# A minibinder for an Armatimonas XRE-family transcriptional regulator

The target was a transcriptional regulator from Armatimonas with an XRE-family helix-turn-helix domain, and the sequence used may represent just one domain of the protein. The binding site comprised a largely helical patch of hydrophobic and basic side chains, together with nearby loop residues.

Target sequence: MPRGAPRLRTEQDQQNLVGPTVKATRKQLALTQDALCARLATATSGRWSPTIFDIYRIESQRRIVSDMELLALAIALECDLYDLLGTTKEATTLPG

Starting binder, 64 residues: MLIEEFLSKFSERNRERAWRFIQELARERGGGFSDEEFIEEVYDEVSEFIKDLEEEERARAKKQ

This is the structural model for those sequences.
Amino acid sequence: MPRGAPRLRTEQDQQNLVGPTVKATRKQLALTQDALCARLATATSGRWSPTIFDIYRIESQRRIVSDMELLALAIALECDLYDLLGTTKEATTLPG
Amino acid sequence: MLIEEFLSKFSERNRERAWRFIQELARERGGGFSDEEFIEEVYDEVSEFIKDLEEEERARAKKQ
Repeated sequence: MPRGAPRLRTEQDQQNLVGPTVKATRKQLALTQDALCARLATATSGRWSPTIFDIYRIESQRRIVSDMELLALAIALECDLYDLLGTTKEATTLPG
Repeated sequence: MLIEEFLSKFSERNRERAWRFIQELARERGGGFSDEEFIEEVYDEVSEFIKDLEEEERARAKKQ
């Protein structure tokens, strides 16, 4: 099977857009990384059981976040998907 | 540096966390390096992880 183009990175060579907002929102909700892991497992009916290491790497933007993981994060953090992405549906350029 | 030497830098509570993180990073990386080479590669990331975790735990303890 052919491989696609190299994966898109932010202008600062980071692997996702959402990490800082995930961390800030988790802390605003007074959640430990373990507590967020538990919420994500619940939101995905156990199909994704991330570890605190996954959370750390997402938050530090050293890990790609899939579309399904992004949706699970929005559910677990009780926040708007566009807020996690740092954009709006009216945007015409990538925010990173 | 040997893995036991690296892990001895952390508190007893955090040694297991650091070890598990190293195992996750190794799984993602795959083979091709000695343990010593791999520890040198991940040293900063694992150390930062533990530092951040300790800072959050300390901050939470103050609020309780």

All structures and outcomes here came from a structural model and, though plausible, remain predictions untested by experiment.

The starting binder faced the site with its second and third helices. Its Phe21 lay against target Phe53, Tyr56 and Arg57, and its Phe49 against target Ile52, Phe53 and Tyr56. Around them, binder Glu28 and Glu45 formed salt bridges with target Arg57, Glu48 with Arg62, Asp52 with Lys23, and Glu56 with Arg26. Each candidate was made from the best design so far and compared with it. Edits always refer to binder residues.

## The surface around target Phe53 and Tyr56

The first candidate, p.Leu25Ile/p.Glu45Ile/p.Phe49Leu/p.Glu56Asp, was predicted to weaken binding severely. Binder Leu25 had rested on target Arg57, Glu45 had paired with that arginine, Phe49 had covered the hydrophobic patch, and Glu56 had reached target Arg26. The model could no longer place the binder reliably. Losing both a charge and an aromatic ring might have been costly, but the effects could not be separated.

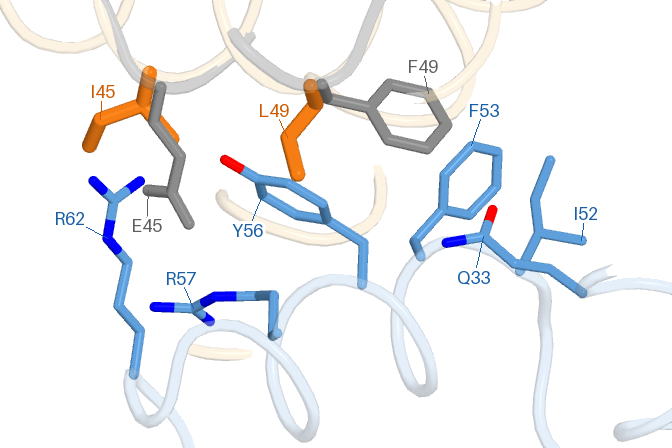
Edits p.Phe49Leu/p.Glu45Ile laid onto the earlier pose, with old side chains in gray, new ones in orange, and target residues including Phe53, Tyr56 and Arg57 in blue. Dashes in these pictures mark polar contacts in a single prediction; some don't hold up in repeat predictions, and the text doesn't count them.

With p.Arg17Tyr/p.Glu48Phe, the modelled interface deteriorated. On helix 2, the new Tyr17 settled against target Ile52, where the arginine had only grazed Phe53. On helix 3, however, Phe48 gave up the glutamate's hydrogen bond to target Tyr56 and salt bridge to Arg62 for a faint contact with Tyr56. Binder Leu25 also lost its packing on target Arg57, and Phe49 on Ile52. The added rings apparently did not repay these losses.

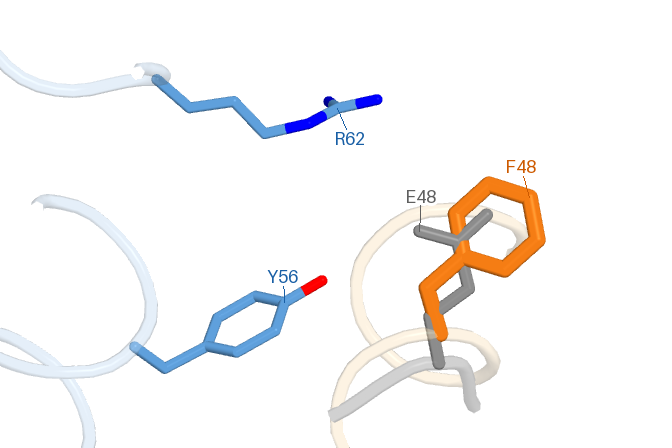
Edit p.Glu48Phe beside target Tyr56 and Arg62.

The pair p.Phe21Leu/p.Phe49Met was predicted to diminish binding sharply. Both phenylalanines had packed on target Phe53 and Tyr56, and without them no dependable pose emerged. Leucine and methionine are hydrophobic too, which suggested that this surface needed the breadth and flat shape of at least one ring.

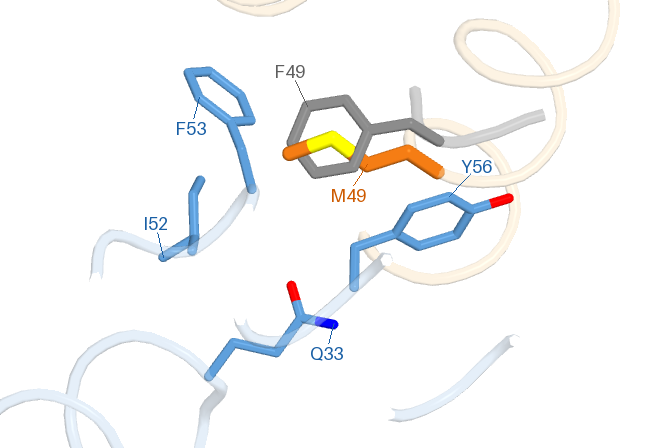
Edit p.Phe49Met among target Gln33, Ile52, Phe53 and Tyr56.

For p.Trp19Phe/p.Glu24Val, the modelled interface improved, and this candidate became the best design so far. Binder position 19 had no stable contact with the target in either form. On the same helix, Glu24 had packed on target Phe53, whereas Val24 only brushed it. Removing a carboxylate from beside a hydrophobic ring may have helped, though the contacts did not account for the gain.

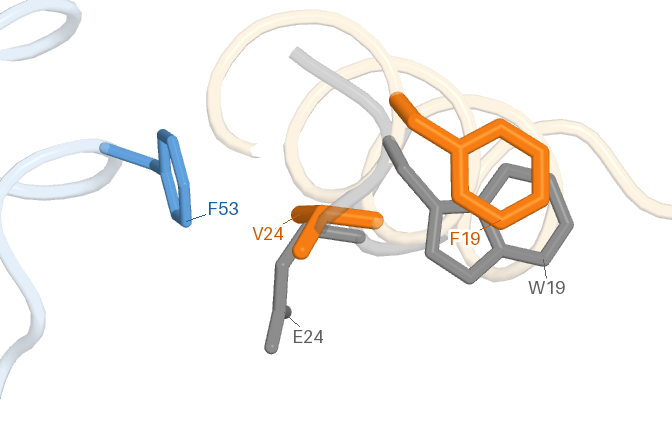
Edits p.Glu24Val/p.Trp19Phe, with target Phe53.

## The periphery of helices 2 and 3

The edits p.Glu16Asp/p.Glu57Asp were predicted to weaken binding. Neither binder position touched the target consistently, before or after. Elsewhere, binder Glu45 gained packing on target Tyr56, and Glu56 gained packing on Thr32 and a hydrogen bond to the backbone of Gln33, so added contacts did not ensure a better design. Aspartate favors helices less than glutamate does, which may have destabilized the binder's own structure.

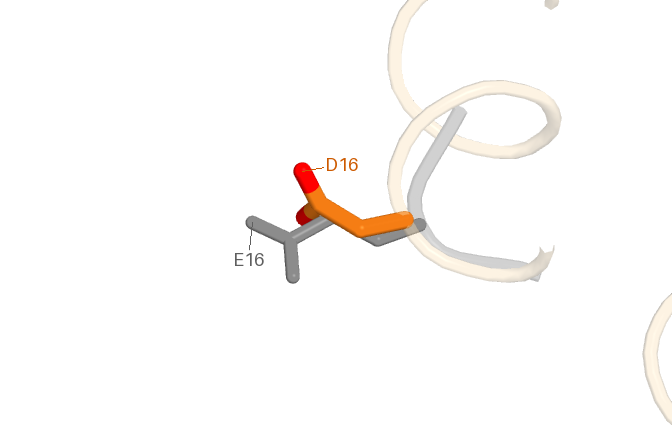
Edit p.Glu16Asp, with no target residue near enough to be drawn.

## The aromatic patch and its basic rim

The modelled interface deteriorated greatly with p.Phe21Tyr/p.Phe49Met. Binder Tyr21 still lay on target Phe53 and Arg57 but no longer on Tyr56, while Met49 kept Phe53 and Tyr56 but lost Ile52. Binder Asp52 traded its salt bridge to target Lys23 for packing and a hydrogen bond with Tyr56. The bridge from binder Glu45 to target Arg57 also broke, and binder Arg60 came near the similarly charged target Arg26. A poorer central fit seemed to have unsettled the surrounding charge pairs.

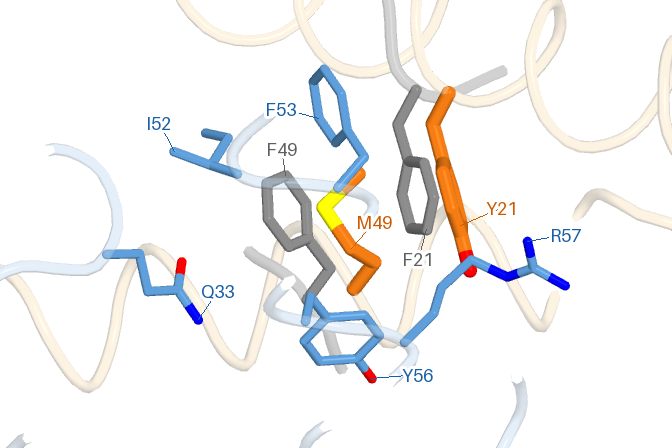
Edits p.Phe21Tyr/p.Phe49Met facing target Ile52, Phe53, Tyr56 and Arg57.

The combination p.Arg17Leu/p.Glu45Val/p.Glu48Asp/p.Ala59Asp was predicted to boost binding, and all four edits were carried forward. Binder Glu48 had by then retained only a light contact with target Tyr56, whereas Asp48 formed a salt bridge with Arg62. Binder Asp59 paired with target Lys27, where alanine had made no steady contact. Leu17 lightly met target Ile52 and Phe53, and Val45 grazed Tyr56 and Arg62, giving up the bridge to Arg57. Binder Asp52 also gained packing on target Tyr56. Acids beside basic residues and nonpolar groups beside the hydrophobic patch made chemical sense, although no edit could be credited alone.

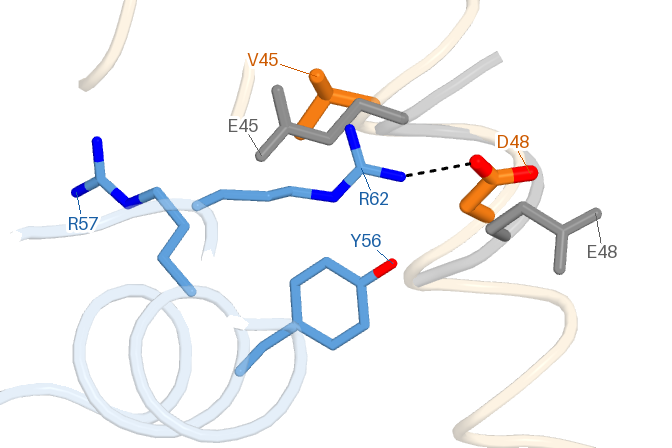
Edits p.Glu45Val/p.Glu48Asp near target Tyr56, Arg57 and Arg62.

A large loss of predicted binding strength followed p.Phe49Val/p.Glu56Tyr. The binder had no reliable placement on the target. Valine was probably too short to span target Ile52, Phe53 and Tyr56 as Phe49 had, and tyrosine lacked the charge with which binder Glu56 had engaged target Arg26.

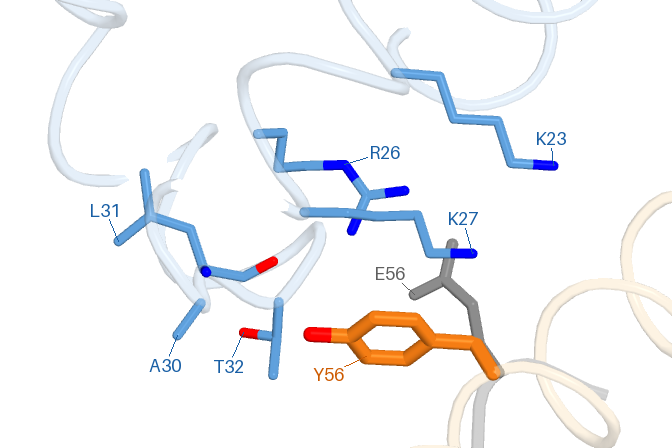
Edit p.Glu56Tyr laid onto the earlier pose, near target Lys23, Arg26 and Lys27.

Candidate p.Glu28Phe/p.Glu56Tyr was predicted to diminish binding drastically. The two binder glutamates, on helices 2 and 3, had formed salt bridges with target Arg57 and Arg26, respectively. The pose became uncertain even with both original interface phenylalanines intact. Aromatic rings can stack on arginine, but here they appeared to be poor substitutes for opposite charges.

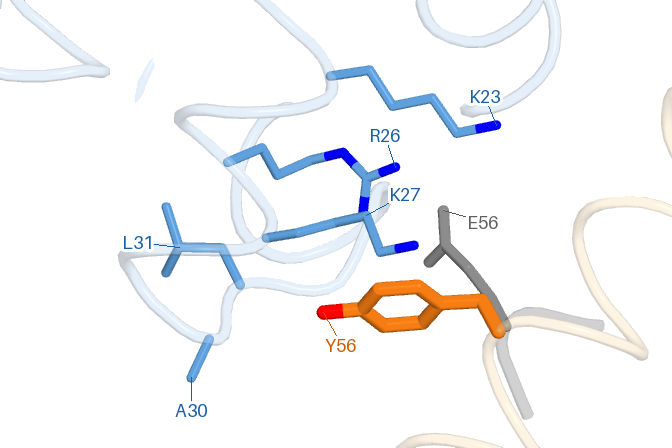
Edit p.Glu56Tyr laid onto the earlier pose, with target Lys23, Arg26, Lys27, Ala30 and Leu31.

With p.Leu17Trp/p.Phe49Tyr, the modelled interface deteriorated severely. Binder Leu17 had skimmed target Ile52 and Phe53, and Phe49 had packed on both, but the candidate yielded no trustworthy arrangement. The bulky tryptophan may have crowded the patch, or the tyrosine hydroxyl may have been buried without a hydrogen-bonding partner.

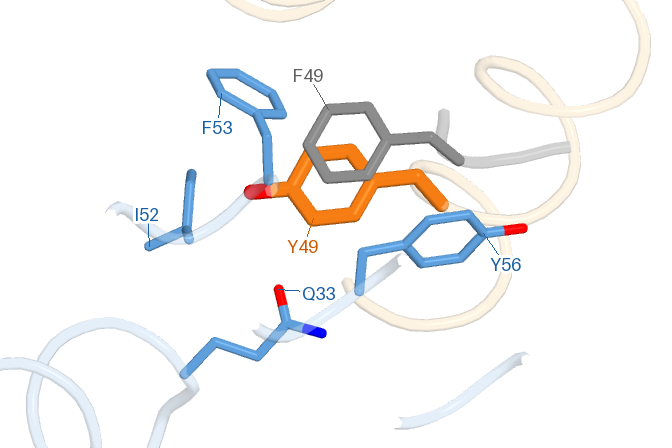
Edit p.Phe49Tyr with target Gln33, Ile52, Phe53 and Tyr56.

## Helix 3 along target Lys23, Arg26 and Lys27

Predicted binding was essentially unchanged by p.Asp52Ser/p.Glu56Asp, and the edits were not kept. Binder Ser52 still packed on target Tyr56 but lost the salt bridge to Lys23. The shorter Asp56 bridged to both target Arg26 and Lys27, where glutamate had bridged to the first and packed on the second. The gain may have offset the loss. Aspartate was therefore tolerated at position 56 in this setting, making it a less likely cause of the first candidate's decline.

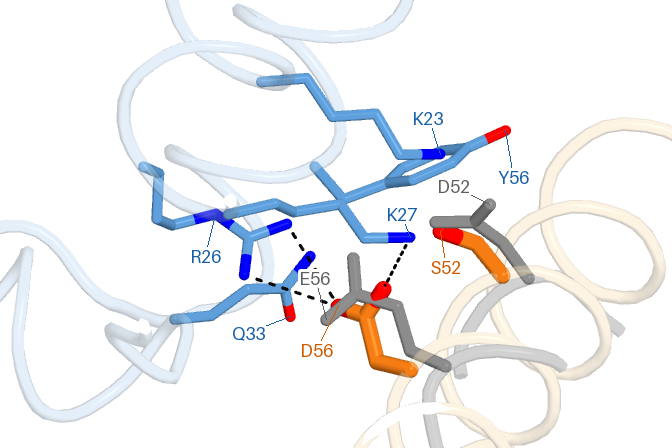
Edits p.Glu56Asp/p.Asp52Ser near target Lys23, Arg26, Lys27 and Tyr56.

The pair p.Phe49Met/p.Asp59Glu was predicted to weaken binding greatly, leaving the binder's position unresolved. Binder Asp59 had paired with target Lys27, and glutamate preserved that charge, whereas methionine removed the ring from the hydrophobic patch. Position 49 was the likelier cause, in keeping with the earlier methionine candidates, though it was not tested alone.

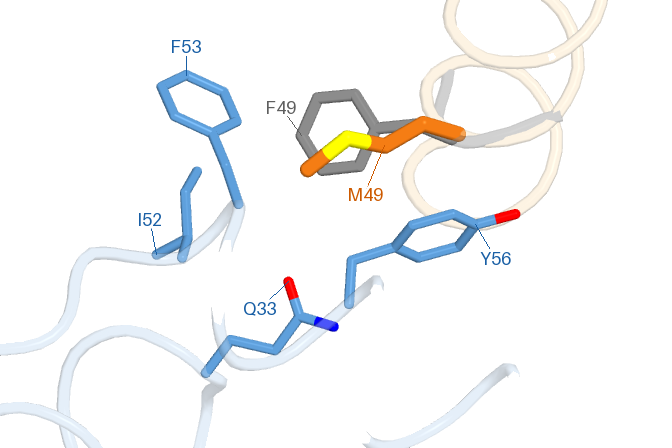
Edit p.Phe49Met beside target Ile52, Phe53 and Tyr56.

## The region of target Tyr56, Arg57 and Arg62

The modelled interface deteriorated sharply under p.Phe21Tyr/p.Leu25Phe/p.Asp48Asn/p.Arg60Glu. No convincing pose remained. The edits added bulk at binder positions 21 and 25, both next to target Arg57, and neutralized the acid that had paired with target Arg62. Reversing the charge of binder Arg60 should have eased repulsion from target Arg26, but any such benefit did not rescue the combination.

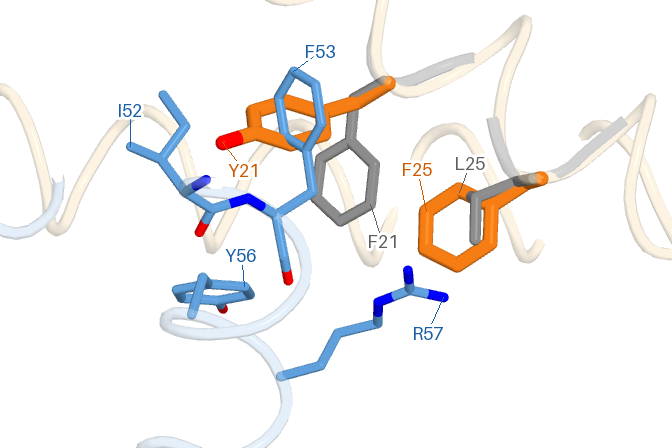
Edits p.Phe21Tyr/p.Leu25Phe laid onto the earlier pose, against target Phe53, Tyr56 and Arg57.

For p.Phe21Leu/p.Leu25Arg, the prediction was much weaker binding. Binder Phe21 had spanned target Phe53, Tyr56 and Arg57, with Leu25 just reaching Arg57, and the model now failed to settle on a complex. Leucine offered less packing surface than the ring, and the new arginine may have been repelled by the target's own.

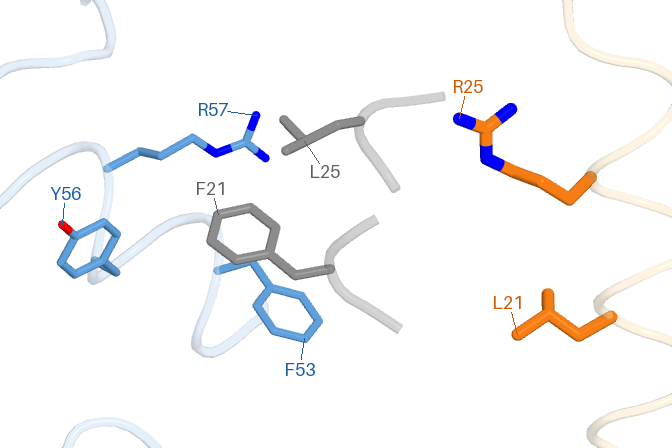
Edits p.Phe21Leu/p.Leu25Arg laid onto the earlier pose, beside target Phe53, Tyr56 and Arg57.

Candidate p.Asp48Val/p.Phe49Trp was predicted to diminish binding heavily. Its docking was too uncertain for new contacts to be read. Valine could not replace the salt bridge from binder Asp48 to target Arg62, and tryptophan, although aromatic, may have been too large for the space that Phe49 had filled.

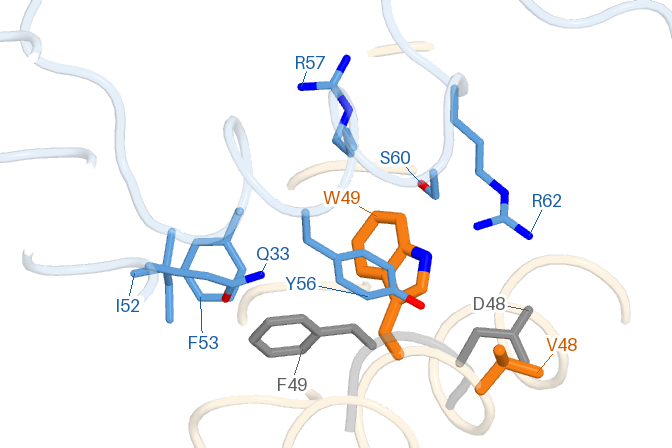
Edits p.Phe49Trp/p.Asp48Val with target Ile52, Phe53, Tyr56 and Arg62.

The set p.Glu28Asp/p.Val45Trp/p.Phe49Leu/p.Asp52Phe made the modelled interface deteriorate markedly, again without a reliable pose. It shortened the binder acid paired with target Arg57, removed the one paired with Lys23, and put a large ring where Val45 had grazed target Tyr56 and Arg62. New aromatics elsewhere on helix 3 evidently did not make up for these changes and the loss of Phe49.

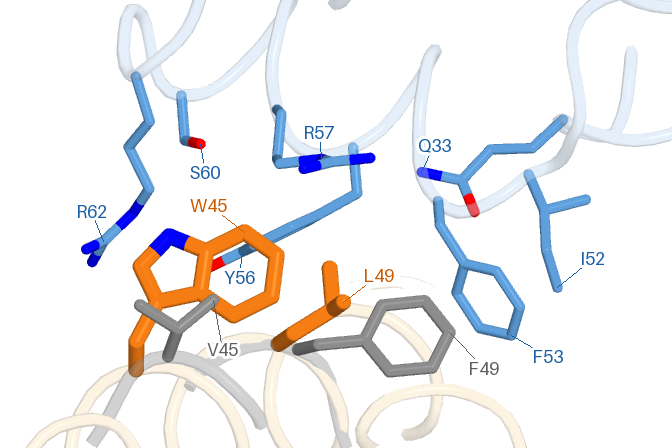
Edits p.Val45Trp/p.Phe49Leu laid onto the earlier pose, near target Phe53, Tyr56, Arg57 and Arg62.

## The binder's outer positions and acidic face

The edits p.Leu2Ser/p.Asn14Tyr were predicted to strengthen binding, and the candidate became the best design so far. Neither position 2, in the binder's N-terminal loop, nor position 14, in helix 2, held a steady target contact before or after. Binder Leu17, however, now packed on target Ile52 and Phe53, which it had previously only skimmed. The effect was probably indirect, perhaps through a small change in how helix 2 sat.

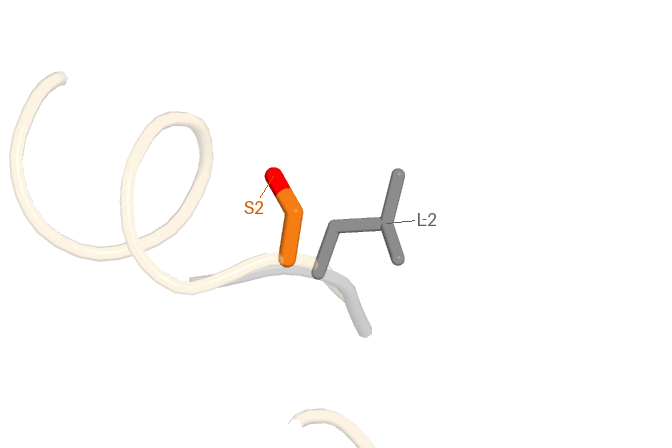
Edit p.Leu2Ser, with no target residue close enough to appear.

With p.Leu25Glu/p.Asp48Gly/p.Asp52Glu/p.Glu56Met, predicted binding weakened severely, and the binder could not be placed with confidence. Glycine and methionine removed the acids that had paired with target Arg62 and Arg26, and glycine may also have loosened helix 3. A new acid at binder position 25, near target Arg57, and a longer one at 52, near target Lys23, apparently did not compensate.

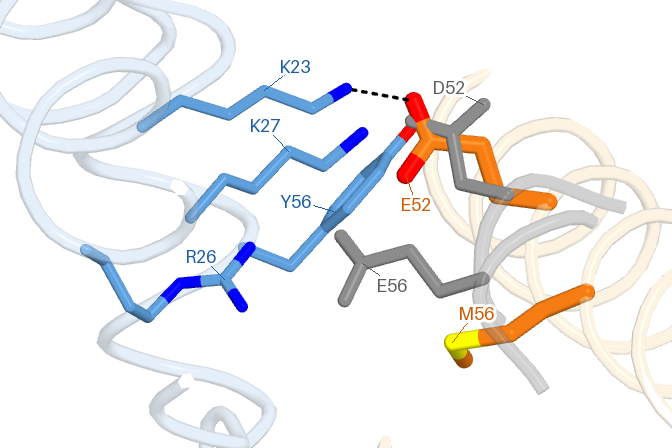
Edits p.Asp52Glu/p.Glu56Met near target Lys23, Arg26, Lys27 and Tyr56.

## The complete interface

The best design overall carried p.Leu2Ser/p.Asn14Tyr/p.Arg17Leu/p.Trp19Phe/p.Glu24Val/p.Glu45Val/p.Glu48Asp/p.Ala59Asp. Its modelled interface was greatly improved over the start and was predicted with confidence.

Final binder: MSIEEFLSKFSERYRELAFRFIQVLARERGGGFSDEEFIEEVYDVVSDFIKDLEEEERDRAKKQ

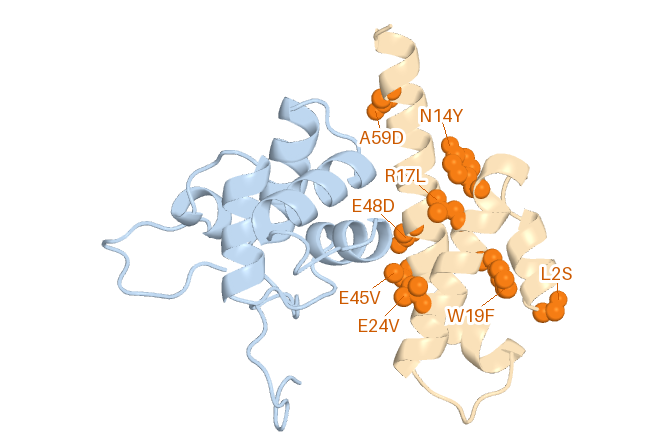
The whole final complex, with the target in pale blue, the binder in pale orange, and side chains that differ from the start as orange spheres.

The predictions favored phenylalanine at binder positions 21 and 49, covering target Ile52, Phe53, Tyr56 and Arg57 between them. Every candidate that replaced either fared far worse, although each also carried other edits. Modest nonpolar side chains suited the margins: binder Leu17 on target Ile52 and Phe53, Val24 on Phe53 alongside the retained Arg20, and Val45 on Arg62.

Around this center, the predictions favored acids facing the target's basic residues: binder Glu28 for Arg57, Asp48 for Arg62, Asp52 for Lys23, and Glu56 for Arg26. Serine at 52 with aspartate at 56 did about as well. The bridge from binder Asp59 to target Lys27 was not among the final contacts, so its value was less clear.

The changes to avoid, on these predictions, were smaller, larger or hydroxyl-bearing replacements for the two phenylalanines, uncharged residues at binder positions 28, 48 and 56, and, more tentatively, a positive charge beside target Arg57 or glutamate-to-aspartate edits in helical positions away from the target.